# Shaping a minibinder for retinol-binding protein 1

A lone phenylalanine sits on a loop of the binding site, accompanied by greasy helical side chains and a scattering of charges. This surface belongs to mouse retinol-binding protein 1, the target of our 85-residue minibinder. All structures and binding effects described here are computed, and none is measured.

Target sequence: MPVDFNGYWKMLSNENFEEYLRALDVNVALRKIANLLKPDKEIVQDGDHMIIRTLSTFRNYIMDFQVGKEFEEDLTGIDDRKCMTTVSWDGDKLQCVQKGEKEGRGWTQWIEGDELHLEMRAEGVICKQVFKKVH

Starting binder: MSELMRKYKRQLKQSGFFSEEELEEAFDEEEEKTGREPSSEEEGEEIDENIVRSAFQRKMNREIGAEGLSEDEAIEKYKEYLRRQ

In silico complex, binder last:
């Protein structure tokens, strides 16, 4: 049975996010603003088709992809880069590789009970976020 | 105001997240406290964070109607806001 990420998720914690953004060359003003935000996640999962919306009062970021299919990811609003991105299953976890300028860029997402866990990586820096399911 | 602080202010204005009034008041508050260049990278980052936190607090106070109140009064106003949903 595949893991079900469907739902609306509110942020509980956001560890080391500013250093992650610094590794992506995000300027100080945007890092300070972003580090104050507590974006929600809205996930719609239909088989291997996923839409992940990261929603805040400042900026939204939308991923719309097919698991297992490489696509060009436009990271405008994050670090304004483009990556060749593949998202795949690794057991019960969703693994993402973002191929481009930054080494080791990617993320891992999984569920523990009613918590959504996200580990983001770039240039050896790790940011860990946890979200709670609201509905 | 130093060139680095002018650049930071421009970047914050360009973000569109804060109003001009929120930023001007936050910068004025921090300049009153320090008035000089930071003596270390750590002090510089603390000043940068203080400005954004001050601007954010001013933004929230305007949204909940708590401008000009003492800290205790603003907390009570925030509690009322939460009760109303």
């Amino acid at each position: 049975m595949p893991v079900d990420f469907n739902g609306y998720w509110k942020m509980l914690s956001n560890e080391n996010f500013e250093e992650y953004l610094r590794a992506l060359d995000v300027n100080v003003a945007l890092r300070k603003i972003a580090n104050l935000l507590k974006p929600d996640k809205e996930i719609v999962q239909d088989g291997d088709h996923m839409i992940i919306r990261t929603l805040s009062t400042f900026r939204n970021y939308i991923m719309d992809f097919q698991v297992g299919k490489e696509f060009e990811e436009d990271l405008t609003g994050i670090d304004d880069r483009k990556c060749m991105t593949t998202v795949s299953w690794d057991g019960d976890k969703l693994q993402c590789v973002q191929k481009g300028e930054k080494e080791g860029r990617g993320w891992t997402q999984w569920i523990e009970g009613d918590e959504l866990h996200l580990e983001m990586r770039a240039e050896g820096v790790i940011c860990k976020q946890v979200f709670k399911k609201v509905h | 105001m130093s060139e680095l602080m002018r650049k930071y202010k421009r970047q914050l204005k360009q973000s569109g997240f804060f109003s001009e009034e929120e930023l001007e008041e936050a910068f004025d508050e921090e300049e009153e406290k320090t008035g000089r260049e930071p003596s270390s990278e750590e002090e510089g980052e603390e000043i940068d964070e203080n400005i954004v936190r001050s601007a954010f607090q001013r933004k929230m106070n305007r949204e909940i109607g708590a401008e000009g109140l003492s800290e205790d009064e603003a907390i009570e106003k925030y509690k009322e806001y939460l009760r109303r949903q």

In the starting model, the binder's first helix, the following loop and helix 3 gather around the target stretch from Asn27 to Leu36. Each round makes substitutions in the parent sequence, the best design so far.

## Round 1: L12F and F17I

Q: What do L12F and F17I do to complex formation?

A: It is predicted to be strongly disfavoured. In the parent, binder Leu12 in helix 1 rests on target Ala29 and Ile33, while binder Phe17 in the loop meets target Ile33 and Phe58. The variant has no reliable docked structure, and the two effects cannot be separated.

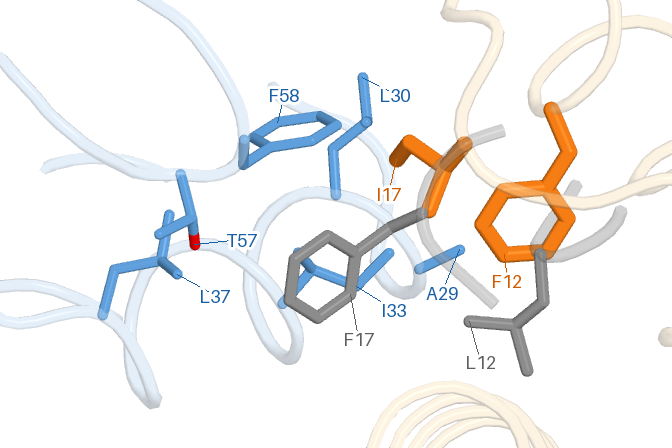
L12F and F17I near target Ala29, Ile33 and Phe58, with old side chains gray, new ones orange and target residues blue. Throughout, dashed lines are the polar contacts of just the one model drawn; a bond that most other predictions lack is treated as absent in the text.

## Round 2: F17V

Q: Would ordering F17V give me a better binder?

A: No, a far worse one is predicted. Changing this loop residue alone leaves the binder without a convincing placement. Valine is probably too short to replace the ring against target Ile33 and Phe58.

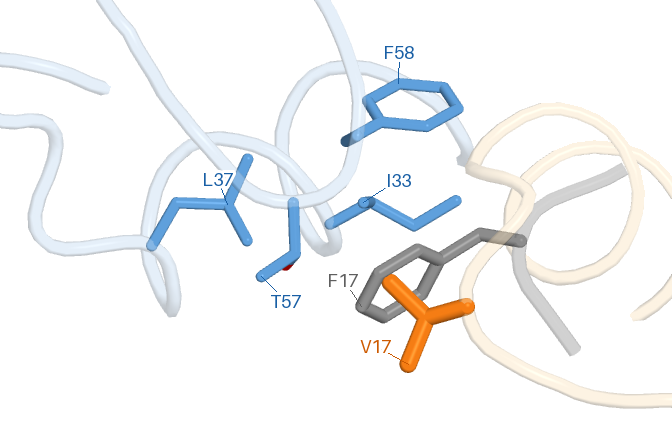
F17V laid onto the parent's pose, near target Ile33 and Phe58.

## Round 3: I64V

Q: If we swap in I64V, does the binder hold on any differently?

A: Yes, it is predicted to hold on better. Neither side chain at this helix 3 position makes lasting target contact, so the effect may be indirect. Binder Glu45 gains packing with target Val28 and a salt bridge to target Arg31. Binder Val52 reaches target Ile33, while binder Tyr8 leaves target Ala29. I64V joins the parent sequence.

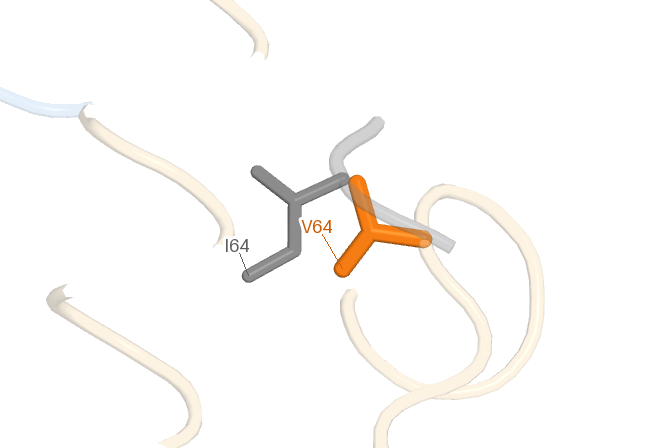
I64V, with the old binder laid onto the new pose and no target residue nearby.

## Round 4: K79R and L82A

Q: Will K79R and L82A let the binder engage more strongly?

A: No, weaker engagement is predicted. In binder helix 4, arginine keeps Lys79's hydrogen bond to the target Lys38 backbone and salt bridge to target Asp40, but its packing shifts from target Asp40 and Thr57 to Lys38. Binder Ala82 still meets target Thr57, with less surface than leucine offers. Either change could be responsible.

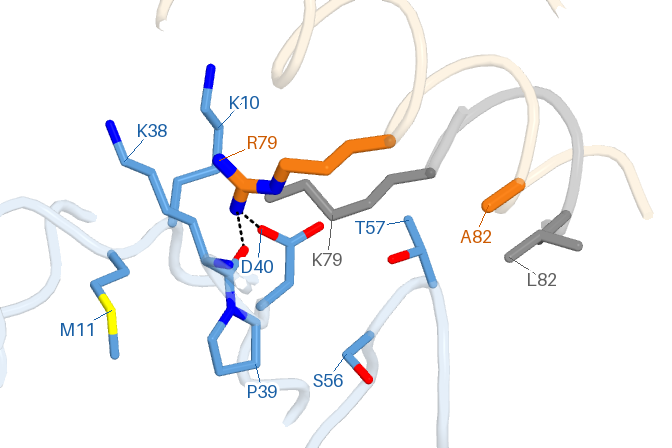
K79R and L82A near target Lys38, Asp40 and Thr57.

## Round 5: S19E

Q: Does the S19E variant lose affinity?

A: Yes, a large loss is predicted. Neither residue at this loop position steadily touches the target, though binder Asp72 loses its salt bridge to target Lys38. Serine may help shape the loop, but local contacts do not explain the drop.

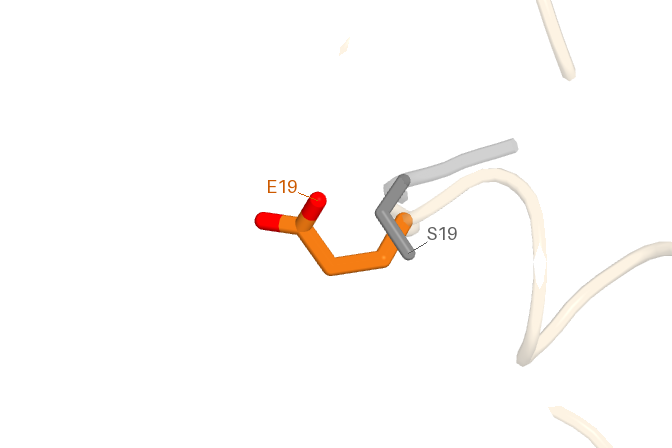
S19E, with no target residue nearby.

## Round 6: E45P and I75V

Q: How do E45P and I75V affect complex formation?

A: It is predicted to be heavily disfavoured. Binder Glu45 in helix 3 pairs with target Arg22 and Arg31, and binder Ile75 in helix 4 leans on target Lys38. The variant yields no trustworthy pose. Proline removes the charge and may distort the helix, though the smaller valine could also contribute.

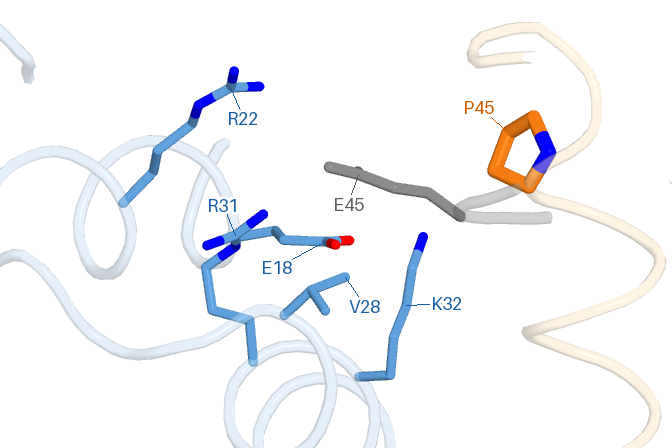
E45P near target Arg22, Val28 and Arg31.

## Round 7: D48V and E67D

Q: Would D48V with E67D give me a better binder than I have now?

A: Yes, a better binder is predicted. Binder Asp48 in helix 3 grazes target Val28, Ala29 and Lys32, and valine still brushes the first and last. Binder loop position 67 has no lasting contact either way. Valine may suit the partly greasy surroundings, but neither substitution is tested alone. Both carry forward.

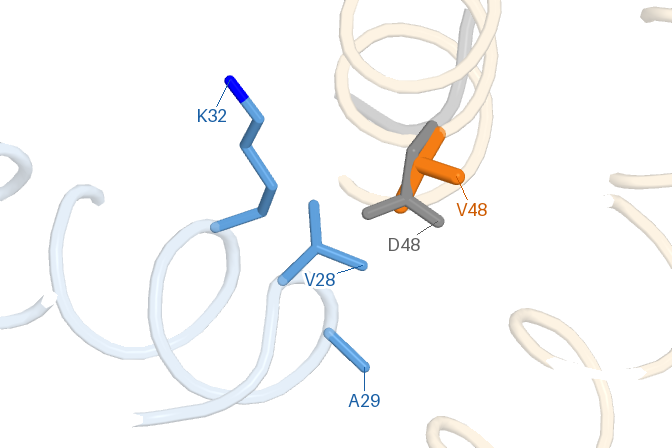
D48V near target Val28, Ala29 and Lys32.

## Round 8: S15M and E49F

Q: Do S15M and E49F change the binder's hold?

A: Yes, its predicted hold weakens. In binder helix 1, methionine settles against target Leu30 and Ile33, which serine only skims. In helix 3, binder Phe49 lies against target Lys32 and Leu36 but gives up glutamate's salt bridge to that lysine. Extra greasy contact apparently guarantees nothing.

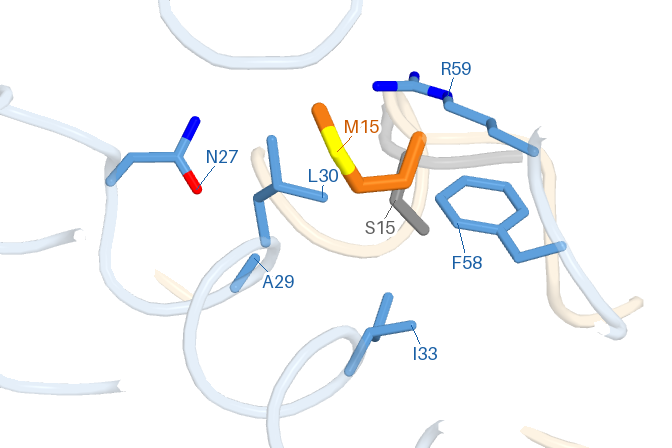
S15M near target Leu30, Ile33 and Phe58.

## Round 9: R58K

Q: Will R58K make the binder engage more strongly?

A: No, predicted engagement is about the same. This helix 3 position keeps its positive charge and has no steady target contact before or after. The parent sequence stays.

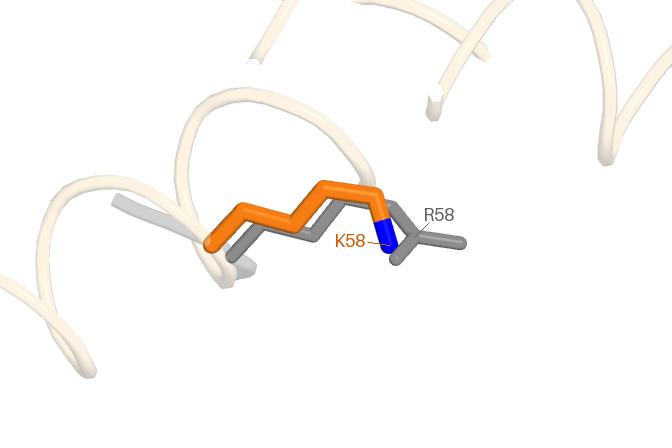
R58K, with no target residue nearby.

## Round 10: F56L and K79R

Q: Do F56L and K79R cost affinity?

A: No, predicted affinity is roughly preserved. Binder Leu56 in helix 3 keeps phenylalanine's contact with target Leu36 and adds neighbouring Leu37. Binder Arg79 retains the bonds to target Lys38 and Asp40, while binder Ile75 loses contact with that lysine. Gains and losses may cancel, and neither substitution is kept.

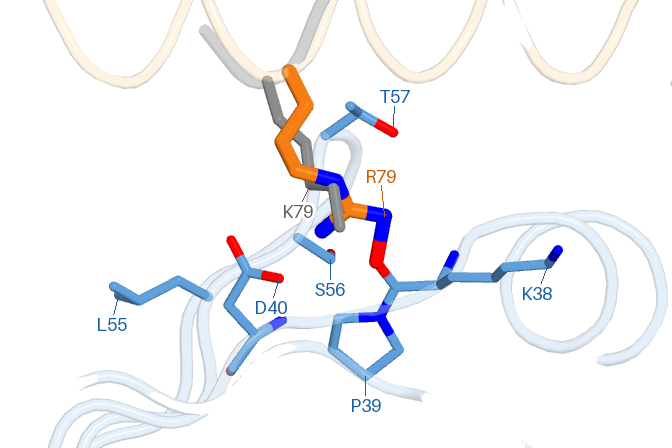
K79R near target Lys38, Pro39 and Asp40.

## Round 11: E49Y and L82K

Q: What happens to complex formation with E49Y and L82K?

A: It is predicted to be essentially unaffected. Binder Tyr49 touches target Lys32 and Leu36 without the old salt bridge, but binder Glu45 now pairs with that lysine, perhaps compensating. Binder Lys82 meets target Thr57 as leucine does. The parent sequence is unchanged.

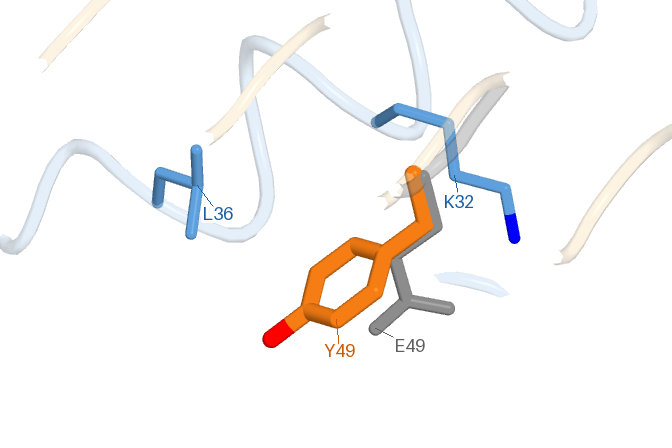
E49Y near target Lys32 and Leu36.

## Round 12: I47R and Q57R

Q: Would ordering I47R with Q57R get me a better binder?

A: Yes, the prediction is a better binder. Neither helix 3 position contacts the target steadily, before or after, although binder Val48 now rests against target Lys32. The arginines might act through the binder's own fold or charge, which the contacts cannot establish. Both enter the parent sequence.

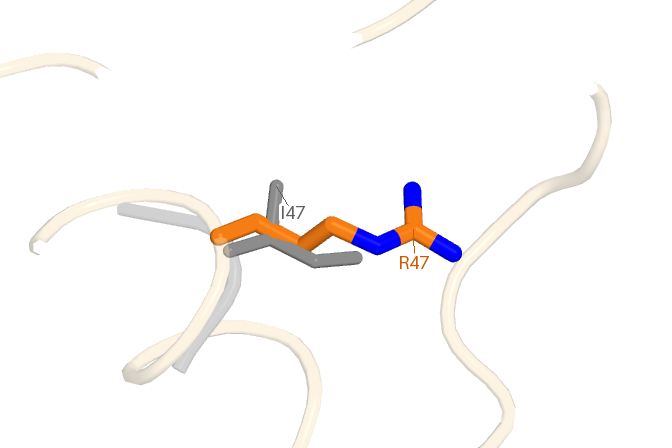
I47R, with no target residue nearby.

## Round 13: E45D and E49Y

Q: With E45D and E49Y swapped in, does the binder hold on differently?

A: Yes, it is predicted to hold less well. The shorter binder Asp45 loses the salt bridges to target Arg22 and Arg31, and binder Tyr49 keeps packing but no charge pairing with target Lys32. Losing both sets of bridges plausibly outweighs a new contact between binder Arg83 and target Tyr8.

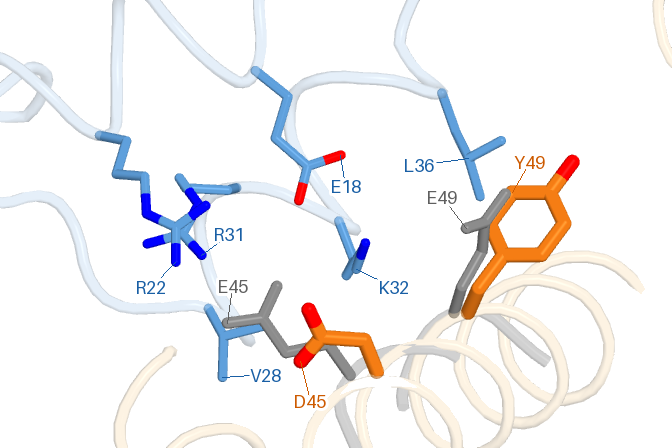
E45D and E49Y near target Arg22, Arg31 and Lys32.

## Round 14: R53L and Y78L

Q: Will R53L and Y78L strengthen engagement?

A: No, it is expected to weaken. Binder position 53 in helix 3 still just grazes target Leu36, and binder position 78 in helix 4 still sits against target Thr57. These unchanged partners leave the decline unexplained.

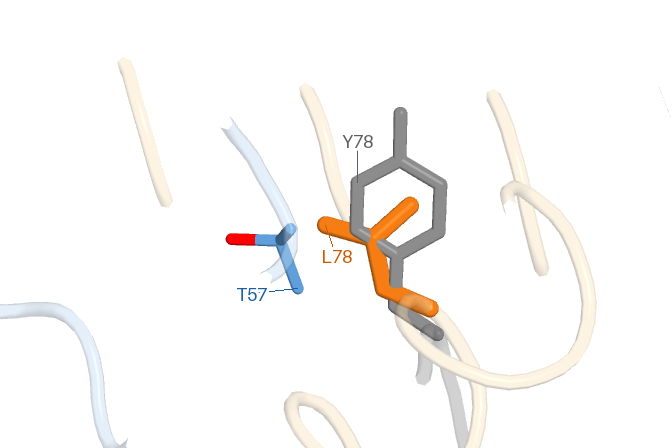
Y78L beside target Thr57.

## Round 15: R53D

Q: Does the R53D variant lose affinity?

A: Yes, predicted affinity falls. Arginine and aspartate both only brush target Leu36. Since both variants lacking binder Arg53 fare worse, its charge or its support of helix 3 may matter.

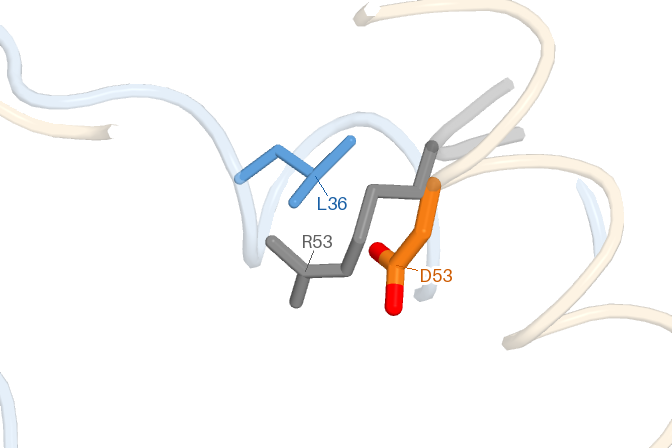
R53D near target Leu36.

## Round 16: E45W and E71L

Q: How does complex formation respond to E45W and E71L?

A: It is predicted to be disfavoured. Binder Trp45 lies against target Arg22 and Val28 but cannot form glutamate's salt bridges. In helix 4, binder Leu71 turns a glancing touch on target Leu36 into packing, while binder Ile75 leaves target Lys38. The lost charge pairs are a plausible cause, though not an isolated one.

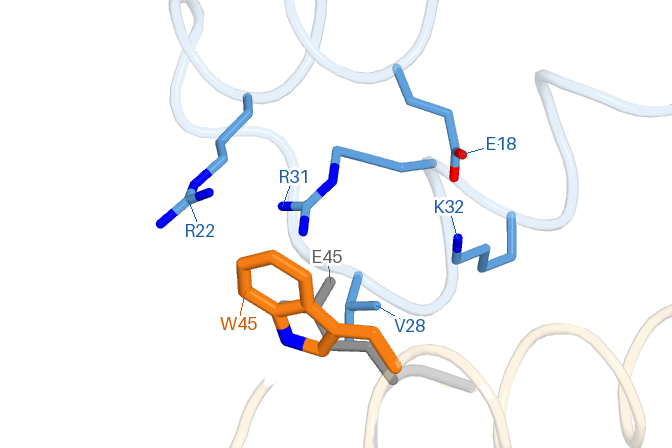
E45W near target Arg22, Val28 and Arg31.

## The final design: I47R, D48V, Q57R, I64V and E67D

The best design comes from round 12 and is predicted to bind far better than the start.

Final binder: MSELMRKYKRQLKQSGFFSEEELEEAFDEEEEKTGREPSSEEEGEERVENIVRSAFRRKMNREVGADGLSEDEAIEKYKEYLRRQ

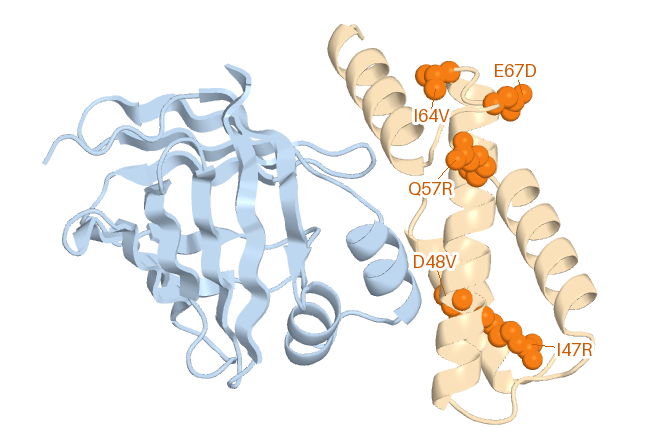
The final complex, with the target pale blue, the binder pale orange and side chains changed from the start as orange spheres.

## What this target wants

The predictions favour a hydrophobic centre. Binder Leu12, Phe17, Phe18 and Val52 gather on target Ile33, and the aromatic ring at binder position 17 also reaches target Phe58. Phenylalanine or leucine at binder position 56 can cover target Leu36.

Around that centre, they favour complementary charges with enough reach. Binder Glu45 pairs with target Arg22 and Arg31, binder Glu49 with target Lys32, and binder Asp72 with target Lys38. Binder Lys79 and Arg83 answer target Asp40, while the bulky binder Tyr78 and Leu82 rest on target Thr57.

On the binder, the predictions argue against shrinking Phe17, placing acids at positions 19 or 53, and replacing Glu45, although that residue only changes alongside others. The predicted gains all come from positions with little or no direct contact, leaving the main interface side chains in place.